# Designing a minibinder against exodeoxyribonuclease 10

Our target was bacterial exodeoxyribonuclease 10, or possibly one domain of it, with this sequence: MPTLDDVRFVAIDFETADPKRDSACALGIVVVDRGEIVARDYRLIRPPRAKFNPFCVRVHGIHWSDVCDEPCFGDLWPELEVHFRGADFLVAHNAAFDKSVLHTCCRESGRTAPEQPFLCTVQLARKTWELASNKLPSVCAHLGIELNHHNAASDAEACALIAVNGLRLNPDFMSKVL

The starting binder was a helical protein of 70 residues: GLDEALAGLPPGMRRAMEAVRERVSGLAPEDQALVMFLFLRDNPSERVPEEAAEAVYAALERQYAEALRQ

Co-folded model of the target and the binder:
């Protein structure tokens, strides 16, 4: 059975301008190879519509003016997809959300989404530690991980570190993904 | 629709989402959908199946889009 020392994974975190799943405005990427972070990437993304929902802006602080001159997702994807090559699985906290955003943005841009399964760090944390809450800040506090929550780079790195710590303690969880 | 998607959630998360739905009923329709969306995203339940979460996200996205066409 593979262990953390045998695998490569990519942790991601999206910020979105509205609840439409094509509205990614930031993406954080952290590549982990055999338990070590080997790459980090962070991109602002121009979403397809200029109107940002004010609640989203309040959460992450990104406005249209921050991204209006940035590439759209489809133009960025060739640069970003290289991070996913050779990865055995992807990682996100509450992975259904980030999977949905990734797949929608790829589809709407005419790009092929990564086919790797997702490991959800909420589920890993639930199976590994007995915490009162498995929200990202709570898991980070338990592990002593510094967090600037709702910043995609910080959140993606937190997901990567949670996965490393959790899989060292609970390596059998990997078989649920693979 | 949204009612069917919410019915697919585990009972605890379903009750929480319905409580949020009621508390936001006075907001603009697009903001109702958004607040519910952010609640599900930011308040993970250890027992929400991926397909159930996706159904709720999809229903909220449709509701948001419909509200903006009005």
């Amino acid at each position: 059975m593979p262990t953390l020392d045998d695998v490569r994974f990519v942790a991601i975190d999206f910020e979105t301008a509205d609840p439409k799943r094509d509205s990614a405005c930031a993406l954080g990427i952290v590549v982990v190879d055999r338990g070590e972070i080997v790459a980090r990437d962070y991109r602002l993304i121009r979403p397809p519509r200029a109107k940002f929902n004010p609640f989203c802006v309040r959460v992450h602080g990104i406005h249209w003016s921050d991204v209006c001159d940035e590439p759209c997702f489809g133009d960025l994807w060739p640069e970003l997809e290289v991070h996913f090559r050779g990865a055995d699985f992807l990682v996100a906290h509450n992975a259904a959300f980030d999977k949905s955003v990734l797949h929608t943005c790829c589809r709407e841009s005419g790009r092929t989404a990564p086919e790797q399964p997702f490991l959800c760090t909420v589920q890993l944390a639930r199976k590994t530690w007995e915490l009162a809450s498995n929200k990202l800040p709570s898991v980070c506090a338990h592990l002593g991980i510094e967090l600037n929550h709702h910043n995609a780079a910080s959140d993606a790195e937190a997901c990567a570190l949670i996965a490393v710590n959790g899989l060292r303690l609970n390596p059998d969880f990997m078989s649920k993904v693979l | 629709g949204l009612d069917e998607a919410l019915a697919g959630l585990p009972p605890g998360m379903r009750r929480a989402m319905e409580a949020v739905r009621e508390r936001v009923s006075g907001l603009a329709p697009e903001d109702q959908a958004l607040v519910m969306f952010l609640f599900l995203r930011d308040n993970p339940s250890e027992r929400v199946p991926e397909e159930a979460a996706e159904a709720v996200y999809a229903a909220l996205e449709r509701q948001y889009a419909e509200a903006l066409r009005q």

The site on the target combined nonpolar side chains, including P19, F55, C56 and F97, with the polar N53 and N94 and the basic K20, R21, K99, R126 and K135. The binder faced it with helix 3, helix 4 and the loop between them.

All structures and outcomes here came from computational predictions of the interface, and none was measured. Each design made replacements in the best design so far, initially the starting binder.

1. L38R and R41Q changed helix 3, where L38 had grazed target V59, and R41 had rested against target F97 and made a backbone hydrogen bond to N94. Predicted affinity fell. The binder could not be placed reliably, perhaps because glutamine covered less of F97 or the new arginine brought charge to a nonpolar patch.

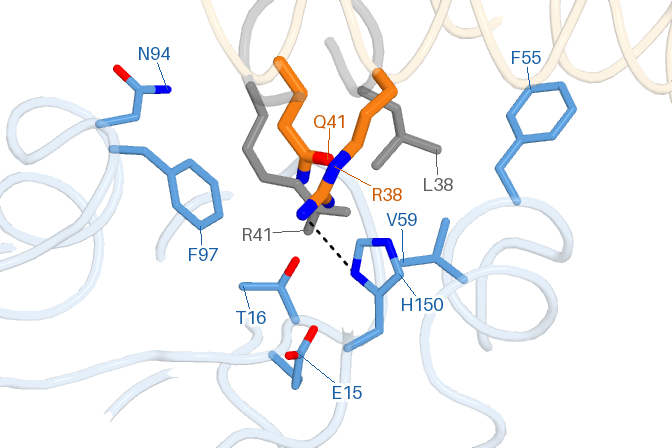
R41Q and L38R are shown near target V59, N94 and F97, with old side chains gray, new ones orange and target residues blue. Here and below, any dashes link polar atoms that lie close in one sampled model; the text follows the consensus of the predictions, so the two can differ.

2. F37Y, S45T and E61D came next. F37 had touched target P19 and F97, loop residue S45 had no steady partner, and E61 on helix 4 had engaged target K20 and R21. The design was predicted to bind worse. Its placement was uncertain, and either a buried hydroxyl or a shortened acid may have been costly.

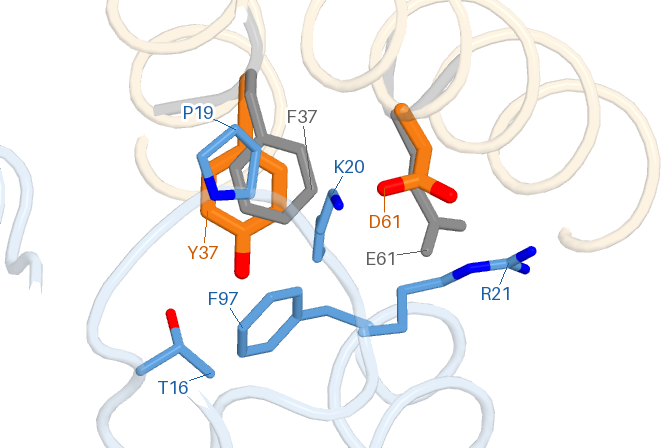
F37Y and E61D are overlaid on the earlier pose near target P19, K20, R21 and F97.

3. F37L removed the ring beside target P19 and F97, while E46Y changed a loop residue that had brushed target Q123 and R126. The pair was computed to be unfavorable. No dependable pose emerged, and leucine may have filled the ring's space poorly.

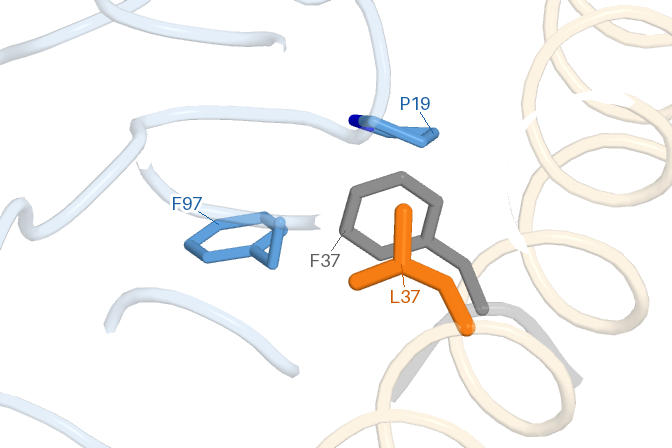
F37L is overlaid on the earlier pose beside target P19 and F97.

4. L34I and Y57V altered two packing residues: L34 had met target P19, N53, F55 and C56, and Y57 had met target F97. They were predicted to weaken binding. The new contacts were unresolved, but both replacements branch near the backbone, which may have suited these helices less well.

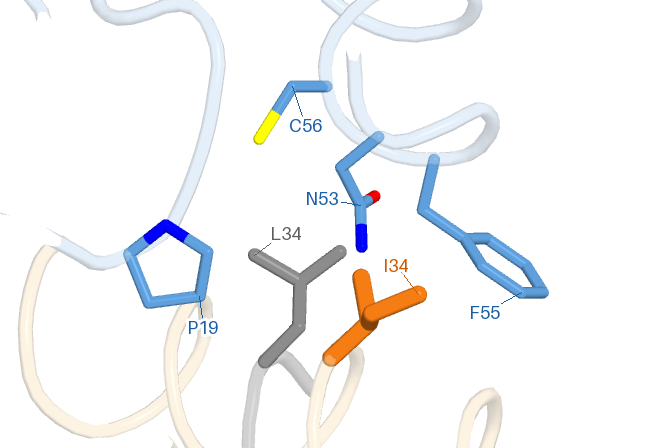
L34I is shown with target P19, N53, F55 and C56.

5. L40W, R47L and A58G came together. L40 had made a backbone hydrogen bond to target N94, R47 had sat near the like-charged target R126, and A58 had grazed target R21. Predicted affinity was about unchanged, and the starting binder stayed. All three new residues made only glancing contact, so relief of repulsion may have offset the lost hydrogen bond.

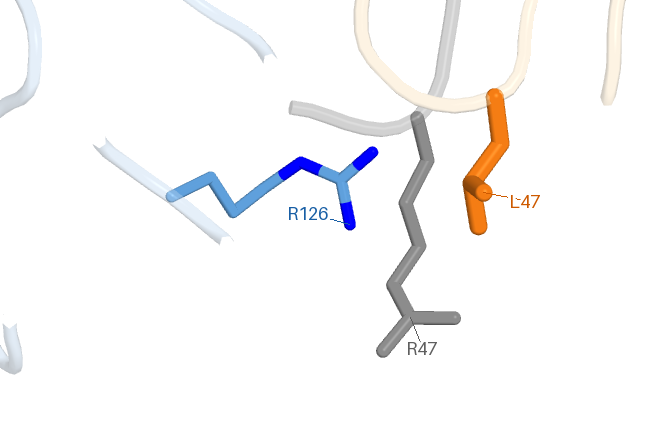
R47L is shown beside target R126.

6. D42R changed a residue that had skimmed target K135 and H150, and Y57W enlarged the ring against target F97. The pair was computed to be roughly neutral and was not kept. The binder shifted, with W57 against target P19 and R42 brushing target R21, N94 and F97, apparently trading one arrangement for a comparable one.

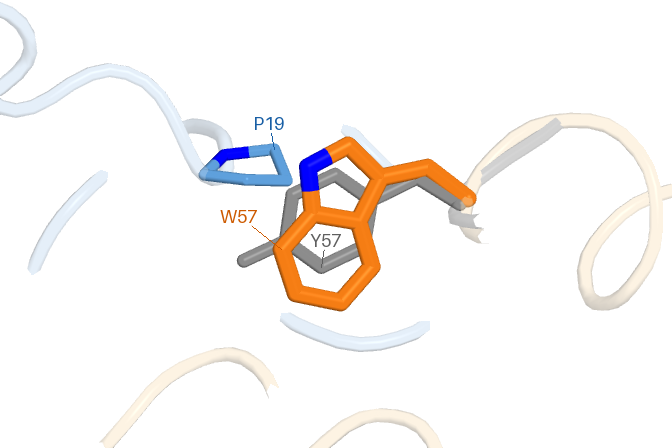
Y57W is shown near target P19, with the old binder overlaid on the new pose.

7. F37Y, E54S and E61D changed the ring beside target P19 and F97 and both glutamates salt-bridged to target R21. E54 had also hydrogen-bonded to target S100. Predicted affinity fell. No pose was convincing, and weaker charge pairing with R21 was one plausible cause.

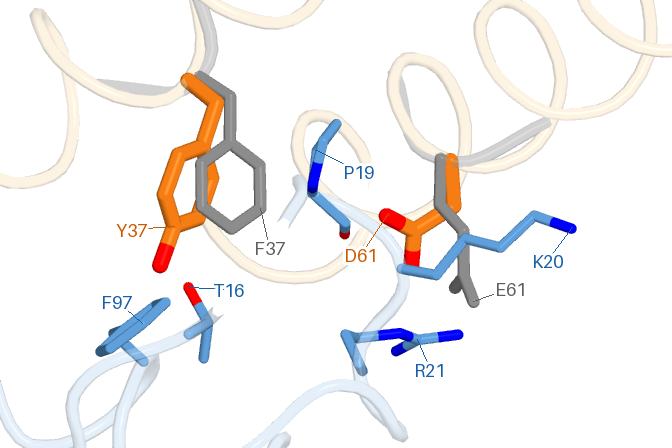
E61D and F37Y are overlaid on the earlier pose near target P19, K20, R21 and F97.

8. D31Y, F37W and E54H followed. D31 had engaged target N53 and F55, F37 target P19 and F97, and E54 target R21 and S100. The design was predicted to bind about as well and was set aside. In a different pose, W37 met target P19, N53, F55 and C56, H54 met target K20, and Y31 grazed target R58. Tryptophan's broad surface may have compensated for lost polar contacts.

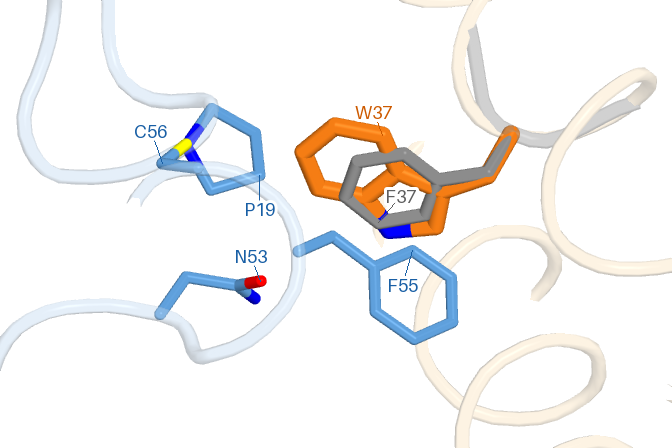
F37W is shown with target P19, N53, F55 and C56, with the old binder overlaid on the new pose.

9. F37R and Y64K exchanged rings for positive charges. F37 had lain against target P19 and F97, and Y64 against target D18, P19 and K20. The exchange was computed to be unfavorable. It gave no reliable pose, possibly reflecting lost packing and repulsion from the basic site.

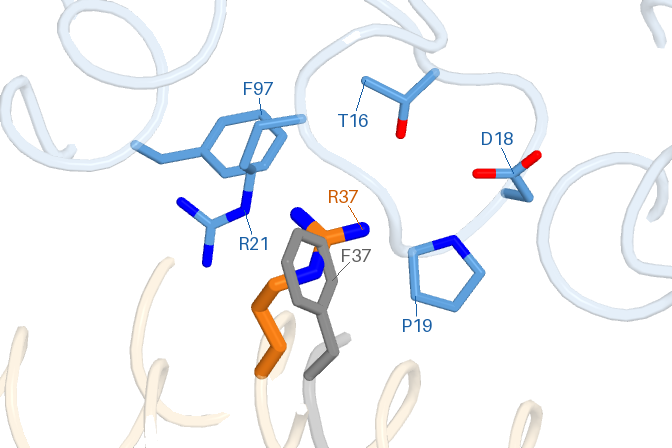
F37R is shown near target P19, R21 and F97.

10. L34R, F37Y and L38N made helix 3 more polar where it had faced target P19, F55, V59 and F97. The design was predicted to bind worse. Its contacts could not be assigned, but burying polar groups against that surface probably carried a cost.

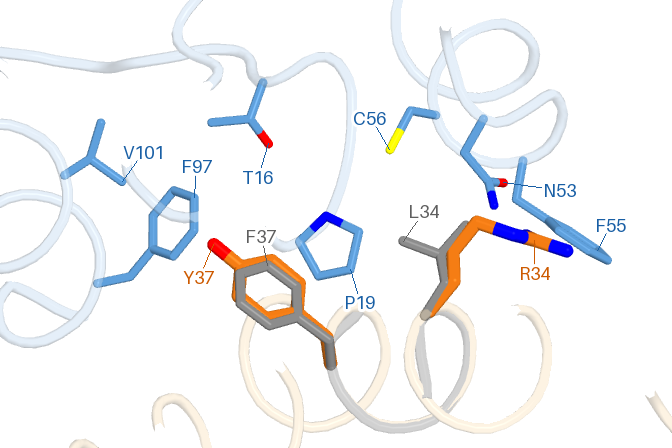
L34R and F37Y are overlaid on the earlier pose near target P19, F55, C56 and F97.

11. V35M changed a helix 3 residue with no steady partner, and E54T removed an acid bonded to target R21 and S100. Predicted affinity fell. The pose was uncertain, and threonine's inability to form the salt bridge offered a likely explanation.

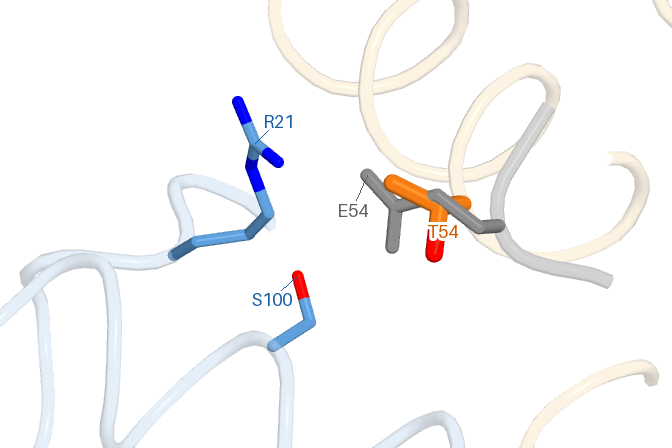
E54T is shown with target R21 and S100.

12. R41W, E46R and E50L spanned the connecting loop. R41 had contacted target N94 and F97, E46 had brushed target Q123 and R126, and E50 had paired with target K99. They were predicted to weaken binding. No clear pose remained, perhaps because two acids had disappeared beside basic target residues.

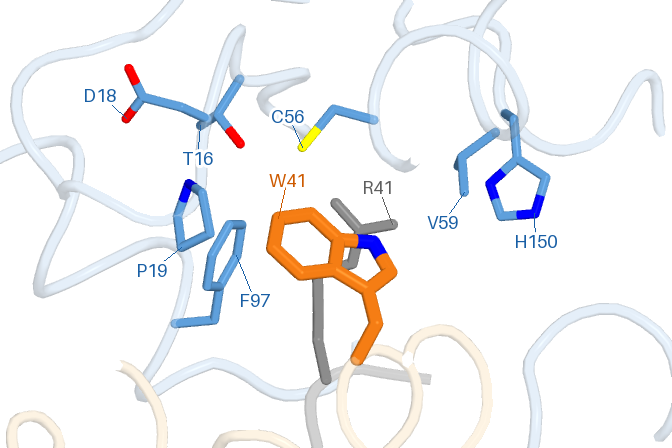
R41W is shown near target P19, V59, F97 and H150.

13. D31P and L34K altered residues touching target N53 and F55, while E61R reversed a charge paired with target R21. The combination was computed to be unfavorable. Placement was unreliable, and a lost hydrogen bond, a buried lysine or charge repulsion could each have contributed.

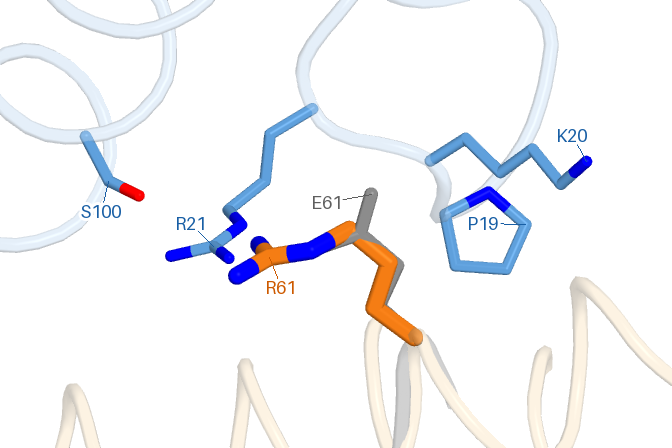
E61R is overlaid on the earlier pose near target K20 and R21.

14. A58D and A65D put acids on helix 4, where the alanines had scarcely reached target R21 and K20. Predicted affinity rose, making this the best design so far. D58 formed a salt bridge with target R21, D65 and E61 each gained one with target K20, and Y57 settled against R21. The added negative charge probably complemented this basic loop.

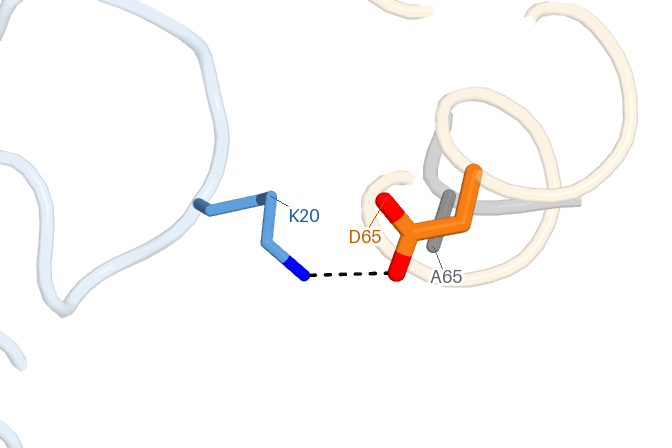
A65D is shown beside target K20.

15. With both aspartates carried forward, P44V changed the loop proline against target V122 and K135, and Y57K changed the ring against target R21 and F97. Predicted affinity fell sharply. The binder had no trustworthy pose, perhaps because its loop loosened or the lysine repelled R21.

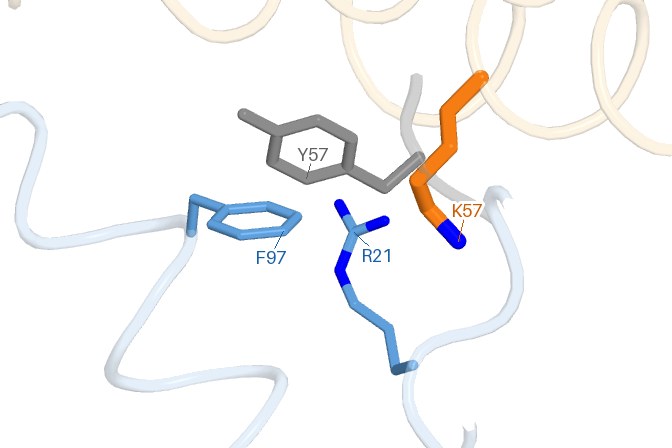
Y57K is shown with target R21 and F97.

16. F37P, R41I and S45T changed two helix 3 residues resting on target F97 and a loop serine without steady contact. The design was predicted to bind worse. P37 only grazed target N94, I41 target V122 and R126, and T45 target R126, while P44 left target V122. Proline may have distorted the helix.

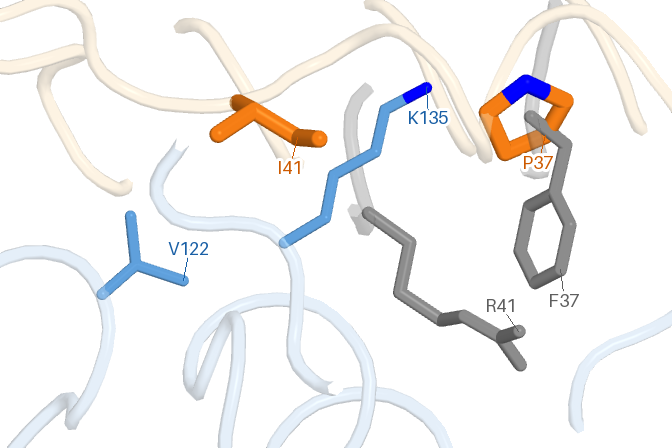
R41I and F37P are shown near target V122 and K135, with the old binder overlaid on the new pose.

17. G8K on helix 1 and Q63E on helix 4 changed residues without steady contacts, while L34A trimmed a side chain touching target P19, N53 and F55. They were predicted to strengthen binding greatly, and all were kept. A34 still met target P19 and N53, L27 and L38 now reached target F55, and L38 also met target C56, although E61 lost its bridge to target K20. The smaller residue may have let its neighbors close in. K8 and E63 made no steady contact, but indirect contributions could not be excluded.

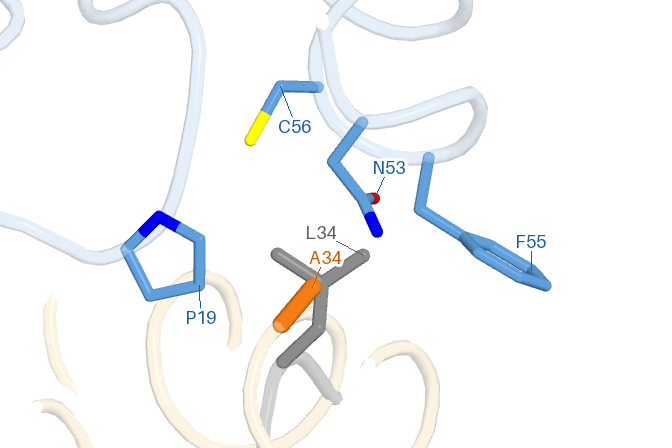
L34A is shown with target P19, N53, F55 and C56.

18. D31Q, A34M and D58W lengthened three side chains. D31 had engaged target N53 and F55, A34 target P19 and N53, and D58 target R21. The design was predicted to bind far worse. Q31 preserved its contacts and M34 added target D18 and C56, but W58 hardly reached R21. L38 lost target C56 and V59, and R41 lost a salt bridge to target E15. Crowding and lost charge pairs probably outweighed the gains, which included F37 meeting target R21 and E61 bridging to target K20.

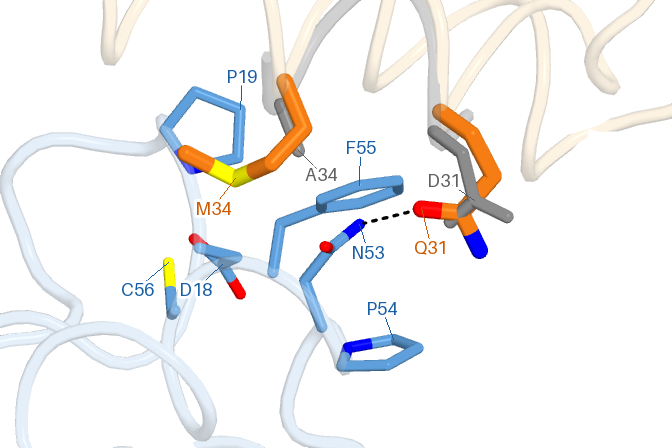
A34M and D31Q are shown near target D18, P19, N53, F55 and C56.

The best overall was design 17, predicted to bind far better than the start. It carried G8K, L34A, A58D, Q63E and A65D: GLDEALAKLPPGMRRAMEAVRERVSGLAPEDQAAVMFLFLRDNPSERVPEEAAEAVYDALEREYDEALRQ

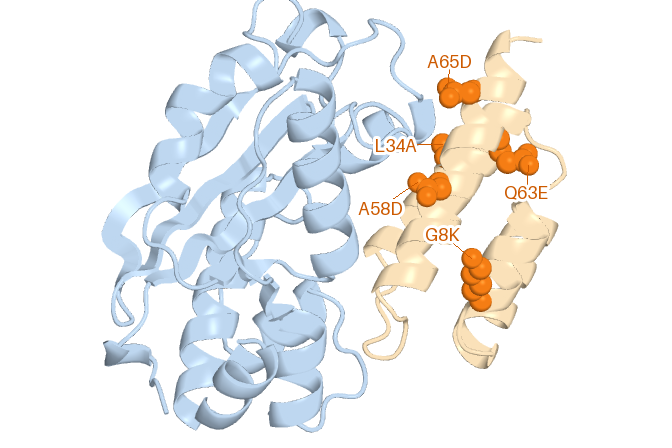
The final complex is shown with the target pale blue, the binder pale orange and side chains that differ from the start as orange spheres.

So what did this target want? The predictions favored an acidic helix 4, with E50 facing target K99, E54, D58 and E61 around target R21, and D65 beside target K20. They also favored nonpolar packing: rings at binder positions 37, 57 and 64 across the target's P19 and F97 surface, and a small residue at 34, with L27, V35 and L38 against target F55. Binder D31, L40, R41 and N43 supplied hydrogen bonds, and P44 seated the loop against target V122 and K135.

The predictions generally disfavored removing or reversing the helix 4 acids, adding charge to the nonpolar face, or putting proline in helix 3. Because every design combined replacements, these preferences for individual positions remained inferences.